The target is an acetyltransferase (GNAT) domain protein from Gammaproteobacteria.

Target sequence: MDKFKVVTYDKKYRVDFETLNRDWIERFFTMEEEDFNILKNPESYVINRNGEIFFALYEERVVGTAAMIAGSDGVYELAKMAVTKDFQRQGIGQMLLNQCIKFAKKKNAKEIFLITNNILKPALNLYASCGFVLNAGNDDERYQRGNTKMNLLLK

Starting minibinder sequence: LPPLTPEEREVIIAIMQRLAAKRGYTVRQEGDWAVFFNKDGWPIKAIIDKFRSDEDVLEFLDFLENLNQF

Structure prediction before any mutation:
Amino acid sequence: MDKFKVVTYDKKYRVDFETLNRDWIERFFTMEEEDFNILKNPESYVINRNGEIFFALYEERVVGTAAMIAGSDGVYELAKMAVTKDFQRQGIGQMLLNQCIKFAKKKNAKEIFLITNNILKPALNLYASCGFVLNAGNDDERYQRGNTKMNLLLK
Amino acid sequence: LPPLTPEEREVIIAIMQRLAAKRGYTVRQEGDWAVFFNKDGWPIKAIIDKFRSDEDVLEFLDFLENLNQF
Repeated sequence: MDKFKVVTYDKKYRVDFETLNRDWIERFFTMEEEDFNILKNPESYVINRNGEIFFALYEERVVGTAAMIAGSDGVYELAKMAVTKDFQRQGIGQMLLNQCIKFAKKKNAKEIFLITNNILKPALNLYASCGFVLNAGNDDERYQRGNTKMNLLLK
Repeated sequence: LPPLTPEEREVIIAIMQRLAAKRGYTVRQEGDWAVFFNKDGWPIKAIIDKFRSDEDVLEFLDFLENLNQF
């Protein structure tokens, strides 16, 4: 872990943000409207709306990313988390998630939510280990590949 | 890539079912989708025509164990 670091968004990482997420989405699924909006326009949809995008670097290589998208009234969505295949299971997901939670606390956010699929047990376990809990219902229809909402209350 | 023929889809579904079973998943075809279920029963859908080999199926099964998220 001593060669990994997390940095915030810079225009030089824009292509990495799109590529890391597009690679797994297009490999097995179809890009949906929300994917295109966020991945093609991260400044407009995330950065300029009080959000942030984190990148995990191994030496100088971008190996992971996660976005914090501002919603209504102190709510953030954690979205577009991706770790390159070669660096899976080395704590990078935890590292990115910790930065996202720290960011939300600095913003005095009330809540973080995320959309996932409950078949993805390692991801569910990671989120639960940080205090995320399952929402009783998922009314979010933006992602056909998703079926589960989890929330972390900060206040 | 061109769509798989119905015969090719039948082959790839059988491969999916065989390899997925070894990891505790079941697979059903629903139209153009391969629907994967685990013991908890909640499905994830993948596009059948994106799979052309055993290796493609193994890569998807590995993805289910990774942290890439929406």

All structures here are modelled, and the effects on binding are computed estimates that no experiment has tested.

The first candidate is Y25->W, in a binder loop where the tyrosine rests against target I119. If the binder takes on this mutation, its engagement with the target is predicted to be impaired. The variant has no reliable modelled placement, so we can only infer that the larger indole fits poorly beside I119. The starting design remains the baseline, the best design so far and the one on which the next candidate is built.

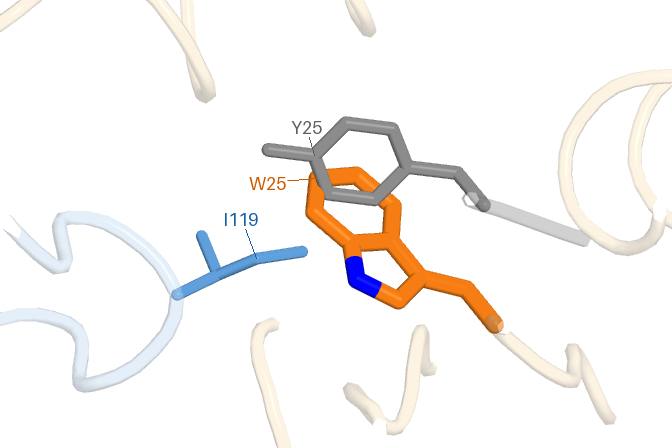
Y25->W beside target I119, with the old side chain in gray, the new one in orange and target residues in blue. Only one of the repeated predictions is pictured each time, with dashes for its possible hydrogen bonds; the description keeps to bonds found in a majority of the models.

Next comes D40->N, at a loop aspartate that forms a salt bridge with target K121. The prediction is a worse binder, and the baseline stays. Again the complex cannot be modelled with confidence. Asparagine keeps roughly the shape of aspartate, which points to the missing negative charge as the likely cost.

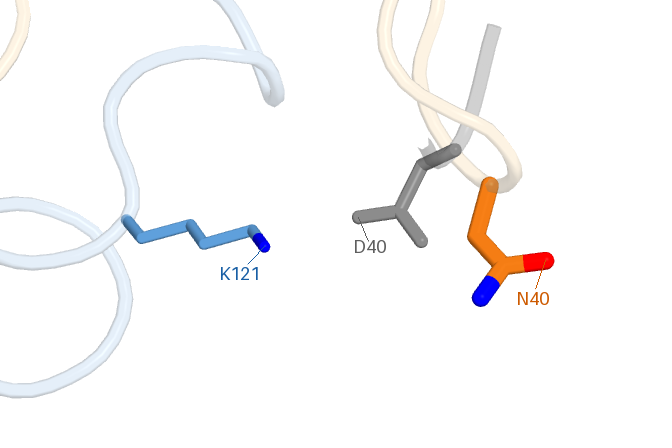
D40->N, shown with target K121.

W42->K changes a tryptophan on the binder's third strand that lies against target N118. Incorporating it is expected to reduce affinity, so it is set aside. There is no trustworthy pose to inspect, but a long, positively charged side chain may be awkward to accommodate at this contact.

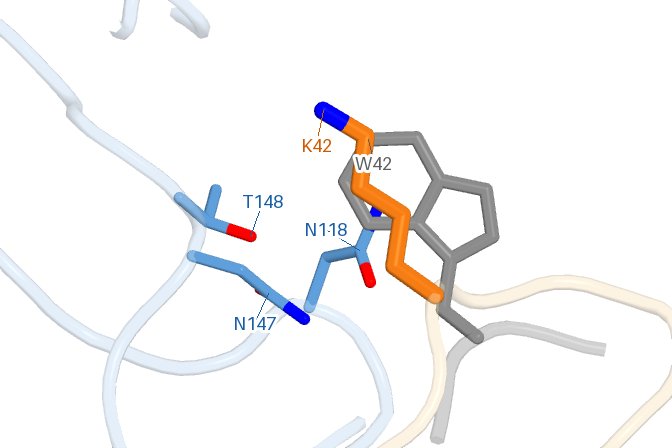
W42->K near target N118, N147 and T148.

W42->A replaces the same tryptophan, still against target N118, with a much smaller residue. The computed effect is favorable for binding, and this becomes the baseline. Alanine touches both N118 and I119 of the target, and binder F60 picks up target F29, although backbone hydrogen bonds from binder P43 to target N147 and from binder K50 to target R27 are lost. Taken with the lysine result, this suggests that a small, neutral side chain lets the strand settle against the target loop.

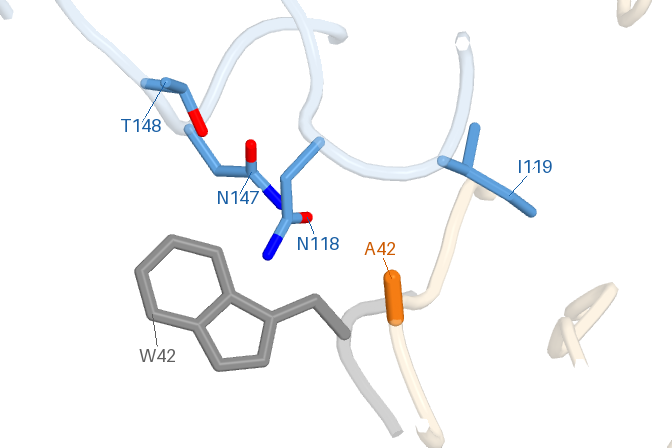
W42->A with target N118, I119, N147 and T148.

One step along the strand, P43->Y replaces a proline whose backbone hydrogen-bonds to target N117. For this mutation the model expects binding to rise, and it is carried forward. Tyrosine keeps the same bond and adds no steady contact, while binder L64 eases away from target I119, so the contacts do not explain the gain. Possibly the strand simply forms better without a proline.

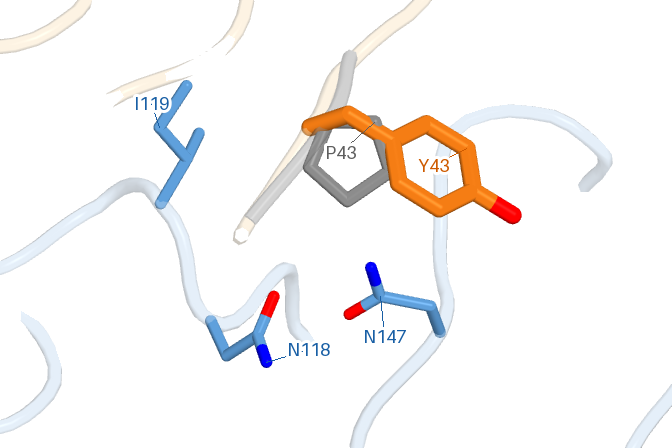
P43->Y beside target N118, I119 and N147.

L64->I + E65->I alters the binder's second helix, where L64 grazes target I119, L120 and P122 and the E65 backbone hydrogen-bonds to target R89. With both in place, predicted binding is weaker than for the baseline, and neither is kept. I64 sits more firmly on target I119 and L120, and some contacts appear elsewhere, but I65 loses the bond to R89 and only brushes P122. Adjacent beta-branched residues may strain the helix, though the two effects cannot be separated.

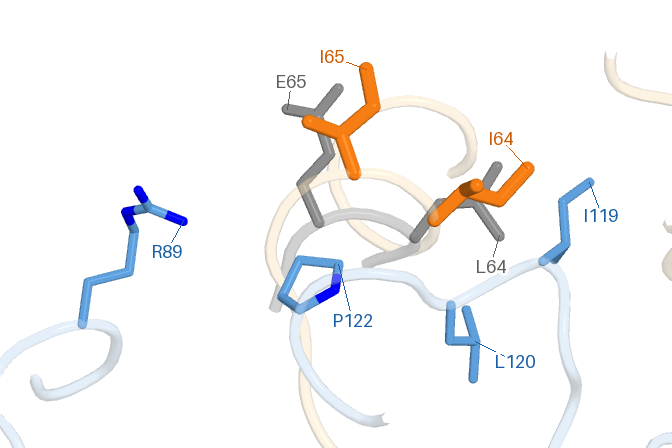
L64->I + E65->I with target R89, I119, L120 and P122.

F36->W + Y43->F exchanges two aromatics: F36, on the second strand, makes glancing contact with target I119, and Y43 bonds through its backbone to target N117. If the binder takes on this pair, its modelled engagement will likely be preserved, and the baseline is unchanged. Both positions touch the target as before. The tyrosine hydroxyl looks dispensable, as one would expect for a contact made by the main chain.

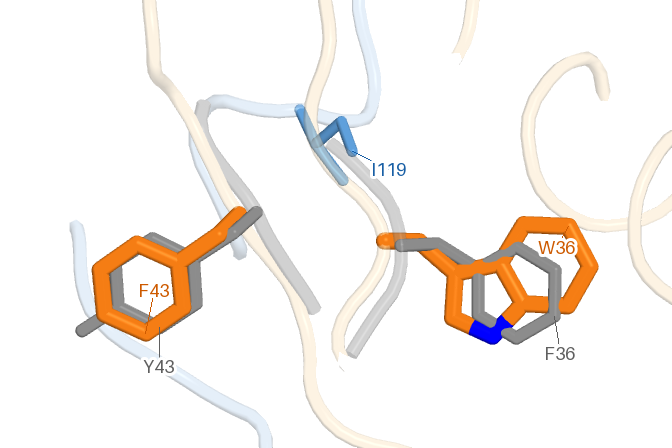
F36->W + Y43->F around target I119.

In W33->L + Q69->P, the tryptophan lies against target Q144, while the glutamine, in the binder's tail, loosely meets target W24, M81, A123 and Y127. The prediction is essentially no change in binding, and the pair is not adopted. L33 has no persistent partner, P69 keeps the same light contacts, and binder F70 loses target I115. The tryptophan's contact seems to be worth little, unless the two mutations offset each other.

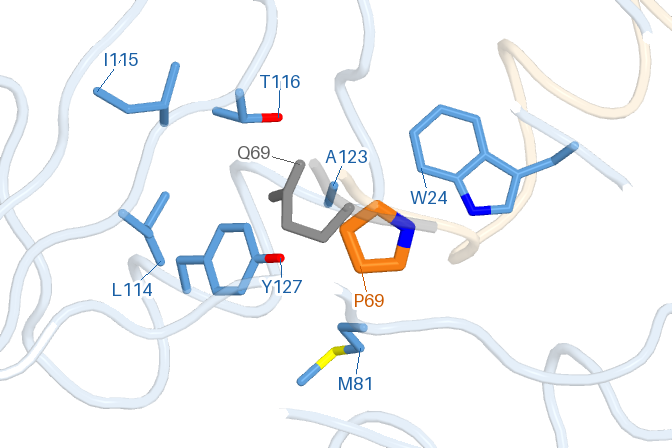
Q69->P among target W24, M81, L114, I115, T116, A123 and Y127.

F60->N replaces a ring on the second helix that sits against target F28 and F29. Incorporating it is predicted to reduce affinity sharply, so the phenylalanine stays. The model no longer places the binder with any certainty. A small polar amide is probably a poor cover for two aromatic rings, and it may also weaken the binder's own hydrophobic packing.

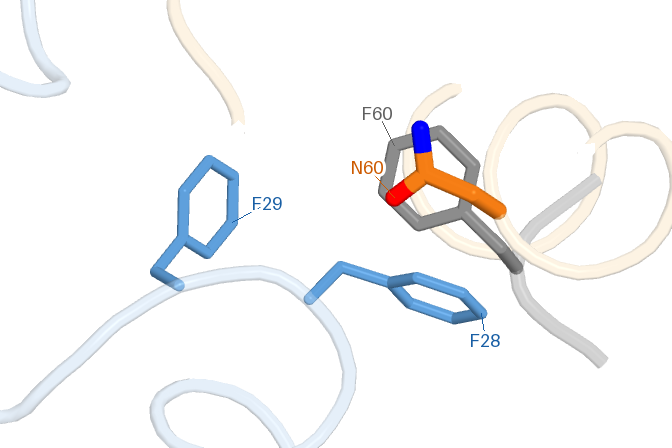
F60->N facing target F28 and F29.

A helical turn further on, F63->G removes a ring that nestles among target W24, F28 and F29. The computed effect is strongly unfavorable for binding, and the candidate is dropped. Glycine makes no lasting contact with the target. It presumably leaves a hole in the aromatic cluster, and its flexibility may loosen the helix as well.

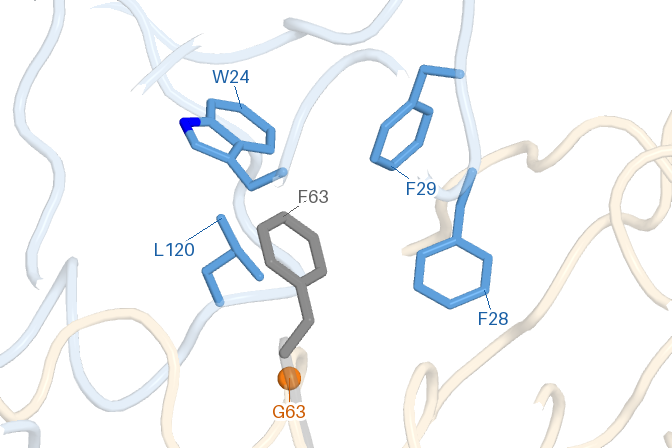
F63->G with target W24, F28, F29 and L120.

I44->F enlarges a third-strand residue that contacts target F29, N117 and I119. Here the model expects binding to fall steeply, and isoleucine is retained. The ring keeps those partners and reaches target R145, and the second helix gains contact with target R27 and F28. However, binder F60 loses target F29, and binder F70 loses target W24 and I115. The extra bulk seems to shift the binder at the expense of more valuable aromatic packing.

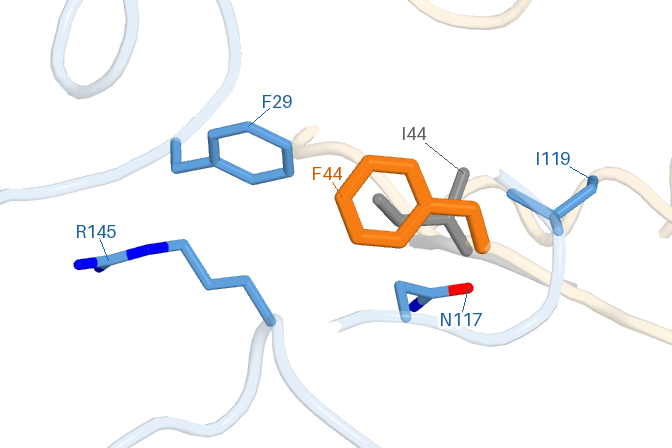
I44->F among target F29, N117, I119 and R145.

E59->V removes a helix glutamate that forms salt bridges with target R27 and K85. With valine in place, predicted binding is about the same as for the baseline, which keeps E59. Valine lies against target R27 and F28, binder Q69 gains a hydrogen bond to the backbone of target I115, and binder F63 loses target F28. Nonpolar contact may roughly repay the lost charge pairs, which often contribute little when exposed to water.

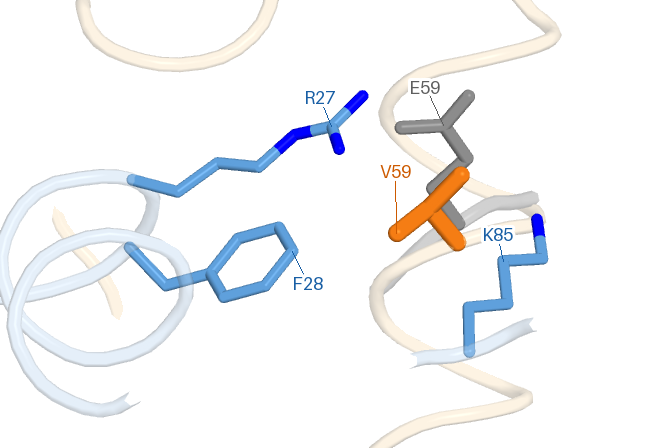
E59->V beside target R27, F28 and K85.

L67->S + N68->V changes the tail, where L67 rests on target P122 and A123 and N68 only skims target M81, A82, V83 and Q88. If the binder takes on both, its engagement is predicted to be enhanced, and this candidate becomes the baseline. V68 now covers target P122, A123 and L126, leaving S67 with light contacts. Elsewhere, binder N66 meets target R89, binder E59 meets target F28, and the backbone of binder Y43 bonds to target N147. The tail appears to rearrange so that position 68 takes over the hydrophobic patch, but the credit belongs to the pair.

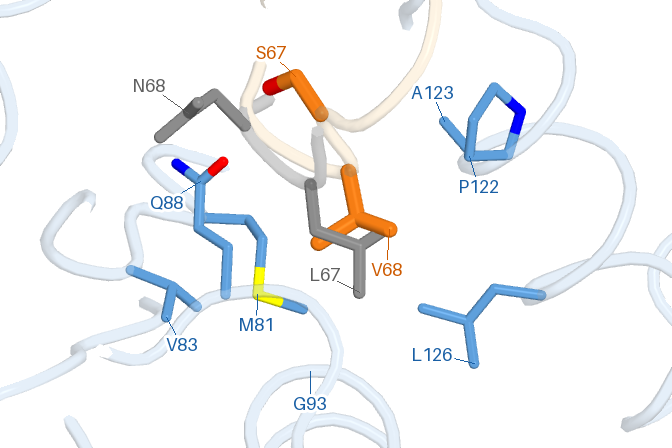
L67->S + N68->V with target M81, V83, Q88, G93, P122, A123 and L126.

In W33->L + I47->V, the tryptophan has no stable target contact in the current baseline, while I47 shares a main-chain hydrogen bond with target F28 and leans on target F29 and T30. The prediction is a better binder, and both mutations are carried forward. V47 keeps the bond and the F29 contact but lets go of T30, and L33 just reaches target Q144. These contacts do not explain the gain. W33->L was part of a neutral pair earlier, which hints at a role for the valine, but neither mutation is tried alone.

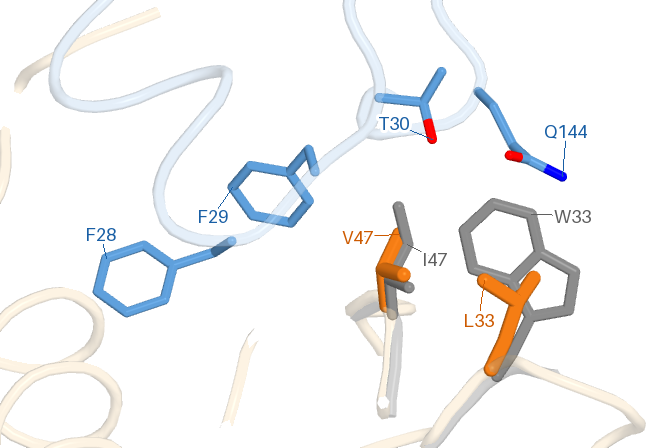
W33->L + I47->V with target F28, F29, T30 and Q144.

F36->V + F51->D replaces one phenylalanine that grazes target I119 and another, in a loop, that lies against target F28. Incorporating the pair is expected to reduce affinity greatly, and the baseline stands. No dependable model of the complex emerges. A carboxylate beside target F28 would plausibly be costly, and the smaller residue at 36 could leave the binder underpacked, so either may be responsible.

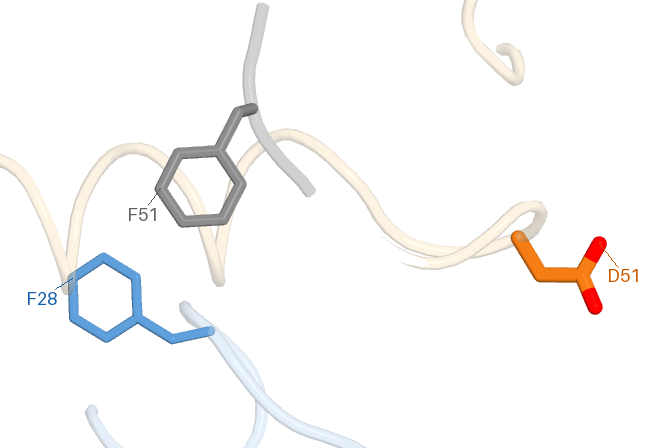
F51->D beside target F28, with the variant superimposed on the earlier design's pose.

N38->D + F70->M involves a second-strand asparagine that touches target I119 and the binder's terminal residue. F70 contacts target W24, I115, T116, Y143, R145 and G146, and its backbone bonds to those of target K80 and M81. The computed effect is about neutral for binding, and the pair is not kept. D38 holds onto target I119 and adds a salt bridge to K121. M70 preserves the backbone bonds but now lies against target L78, M81, L114, T116 and Y127, while the backbone of binder V68 bonds to Y127. This pocket may accept different hydrophobic side chains, although a gain at one position could mask a loss at the other.

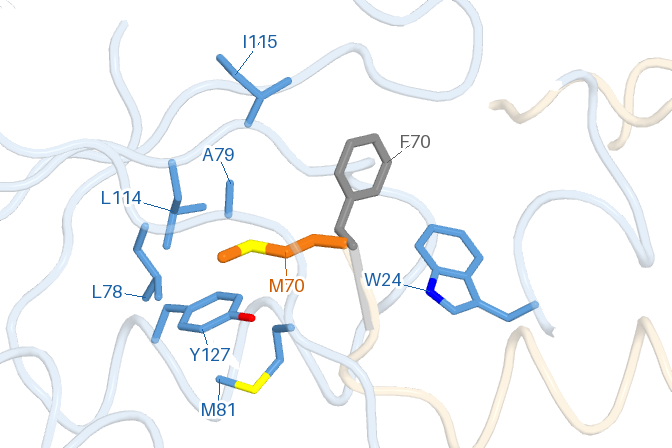
F70->M among target W24, L78, A79, M81, L114, I115 and Y127.

D56->N + L64->G returns to the second helix. D56 lies against target R27 and forms a salt bridge with it, and L64 lightly touches the target stretch from I119 to P122. For this pair the model expects binding to fall a long way, so it is discarded. N56 loses R27 and only grazes target F28, while G64 has faint contact with target L120 and P122. Binder N38 also loses target I119, and binder F70 loses target Y143. Both the lost hold on the arginine and a helix destabilized by glycine could contribute.

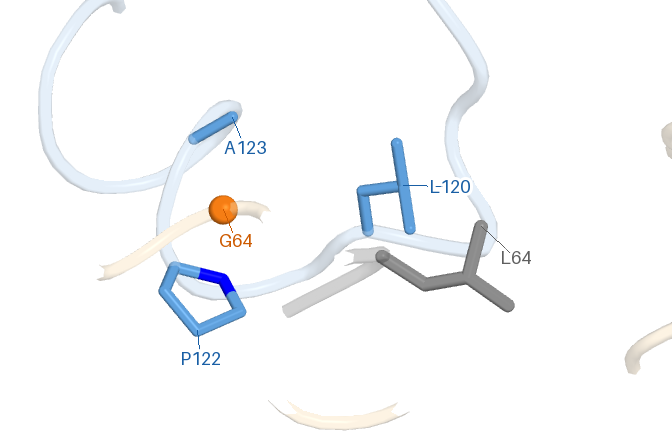
L64->G near target L120, P122 and A123, with the old binder superimposed on the new pose.

N38->I + Q69->F makes two amide residues hydrophobic. N38 sits against target I119, and Q69 now contacts target W24 and A82 and hydrogen-bonds to the backbone of V83. With these in place, modelled binding is weaker than for the baseline, which is retained. I38 scarcely reaches I119. F69 touches target W24, A82, V83 and Q88 but gives up the hydrogen bond, and a new bond from the backbone of binder V68 to target Y127 apparently does not compensate. The cost could lie at either position.

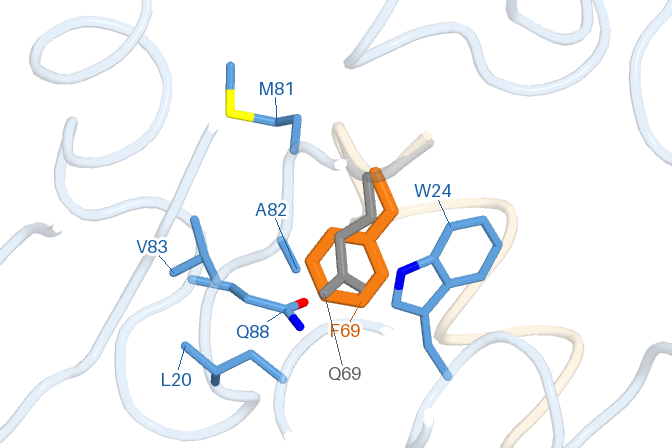
Q69->F with target L20, W24, M81, A82, V83 and Q88.

I44->S + D56->W shrinks the isoleucine that contacts target F29, N117 and I119 and replaces the aspartate paired with target R27. If the binder takes on both, its engagement is predicted to be roughly preserved, and the baseline stays. S44 retains only I119, whereas W56 lies across target R27 and F28 and hydrogen-bonds to the R27 backbone. Binder K50 gains packing against target E26, and binder F70 loses target W24. The indole's broad contact may make up for what serine gives away.

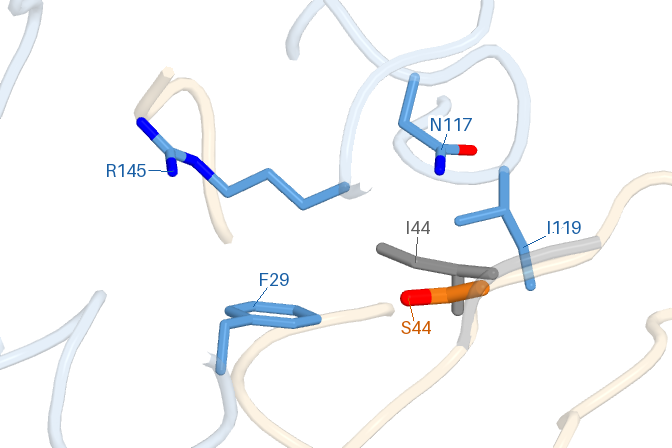
I44->S among target F29, N117, I119 and R145.

The best design overall is therefore the baseline reached with W33->L + I47->V, which in full carries W33->L + W42->A + P43->Y + I47->V + L67->S + N68->V. It is predicted to bind far better than the starting design, and its interface is modelled with confidence.

Final sequence: LPPLTPEEREVIIAIMQRLAAKRGYTVRQEGDLAVFFNKDGAYIKAVIDKFRSDEDVLEFLDFLENSVQF

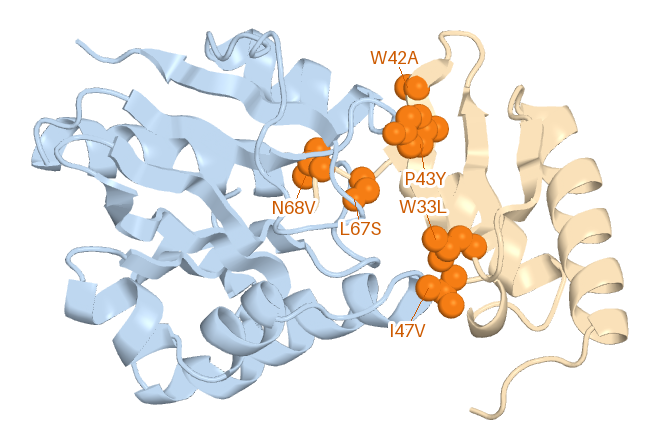
The whole final complex, with the target in pale blue, the binder in pale orange and the side chains that differ from the start as orange spheres.

Above all, the predictions favor a binder that covers the target's aromatic patch of W24, F28 and F29 with rings of its own: F60 and F63, and probably F51. Next to that patch, target R27 pairs with binder D56 and E59, though side chains that lie against the arginine seem able to substitute for the acids. Along the third strand, where positions 43 and 47 hydrogen-bond through the backbone, the preference is for a small residue at 42, an aromatic over proline at 43, and modest aliphatics such as I44 and V47. Binder Y25 and N38 suit target I119, and an acid at 40 suits target K121.

In the tail, the models favor serine at 67 together with valine at 68, the valine facing target P122, A123 and L126. These are followed by a glutamine that can bond to the backbone of target V83 and a hydrophobic terminal residue whose main chain pairs with target K80 and M81. The predictions argue against extra bulk at 25 or 44, lysine at 42, loss of the charge at 40 and removal of the central aromatics. Less certainly, since these changes come in pairs, they also disfavor glycine at 64, isoleucines at 64 and 65, and hydrophobic replacements at both 38 and 69.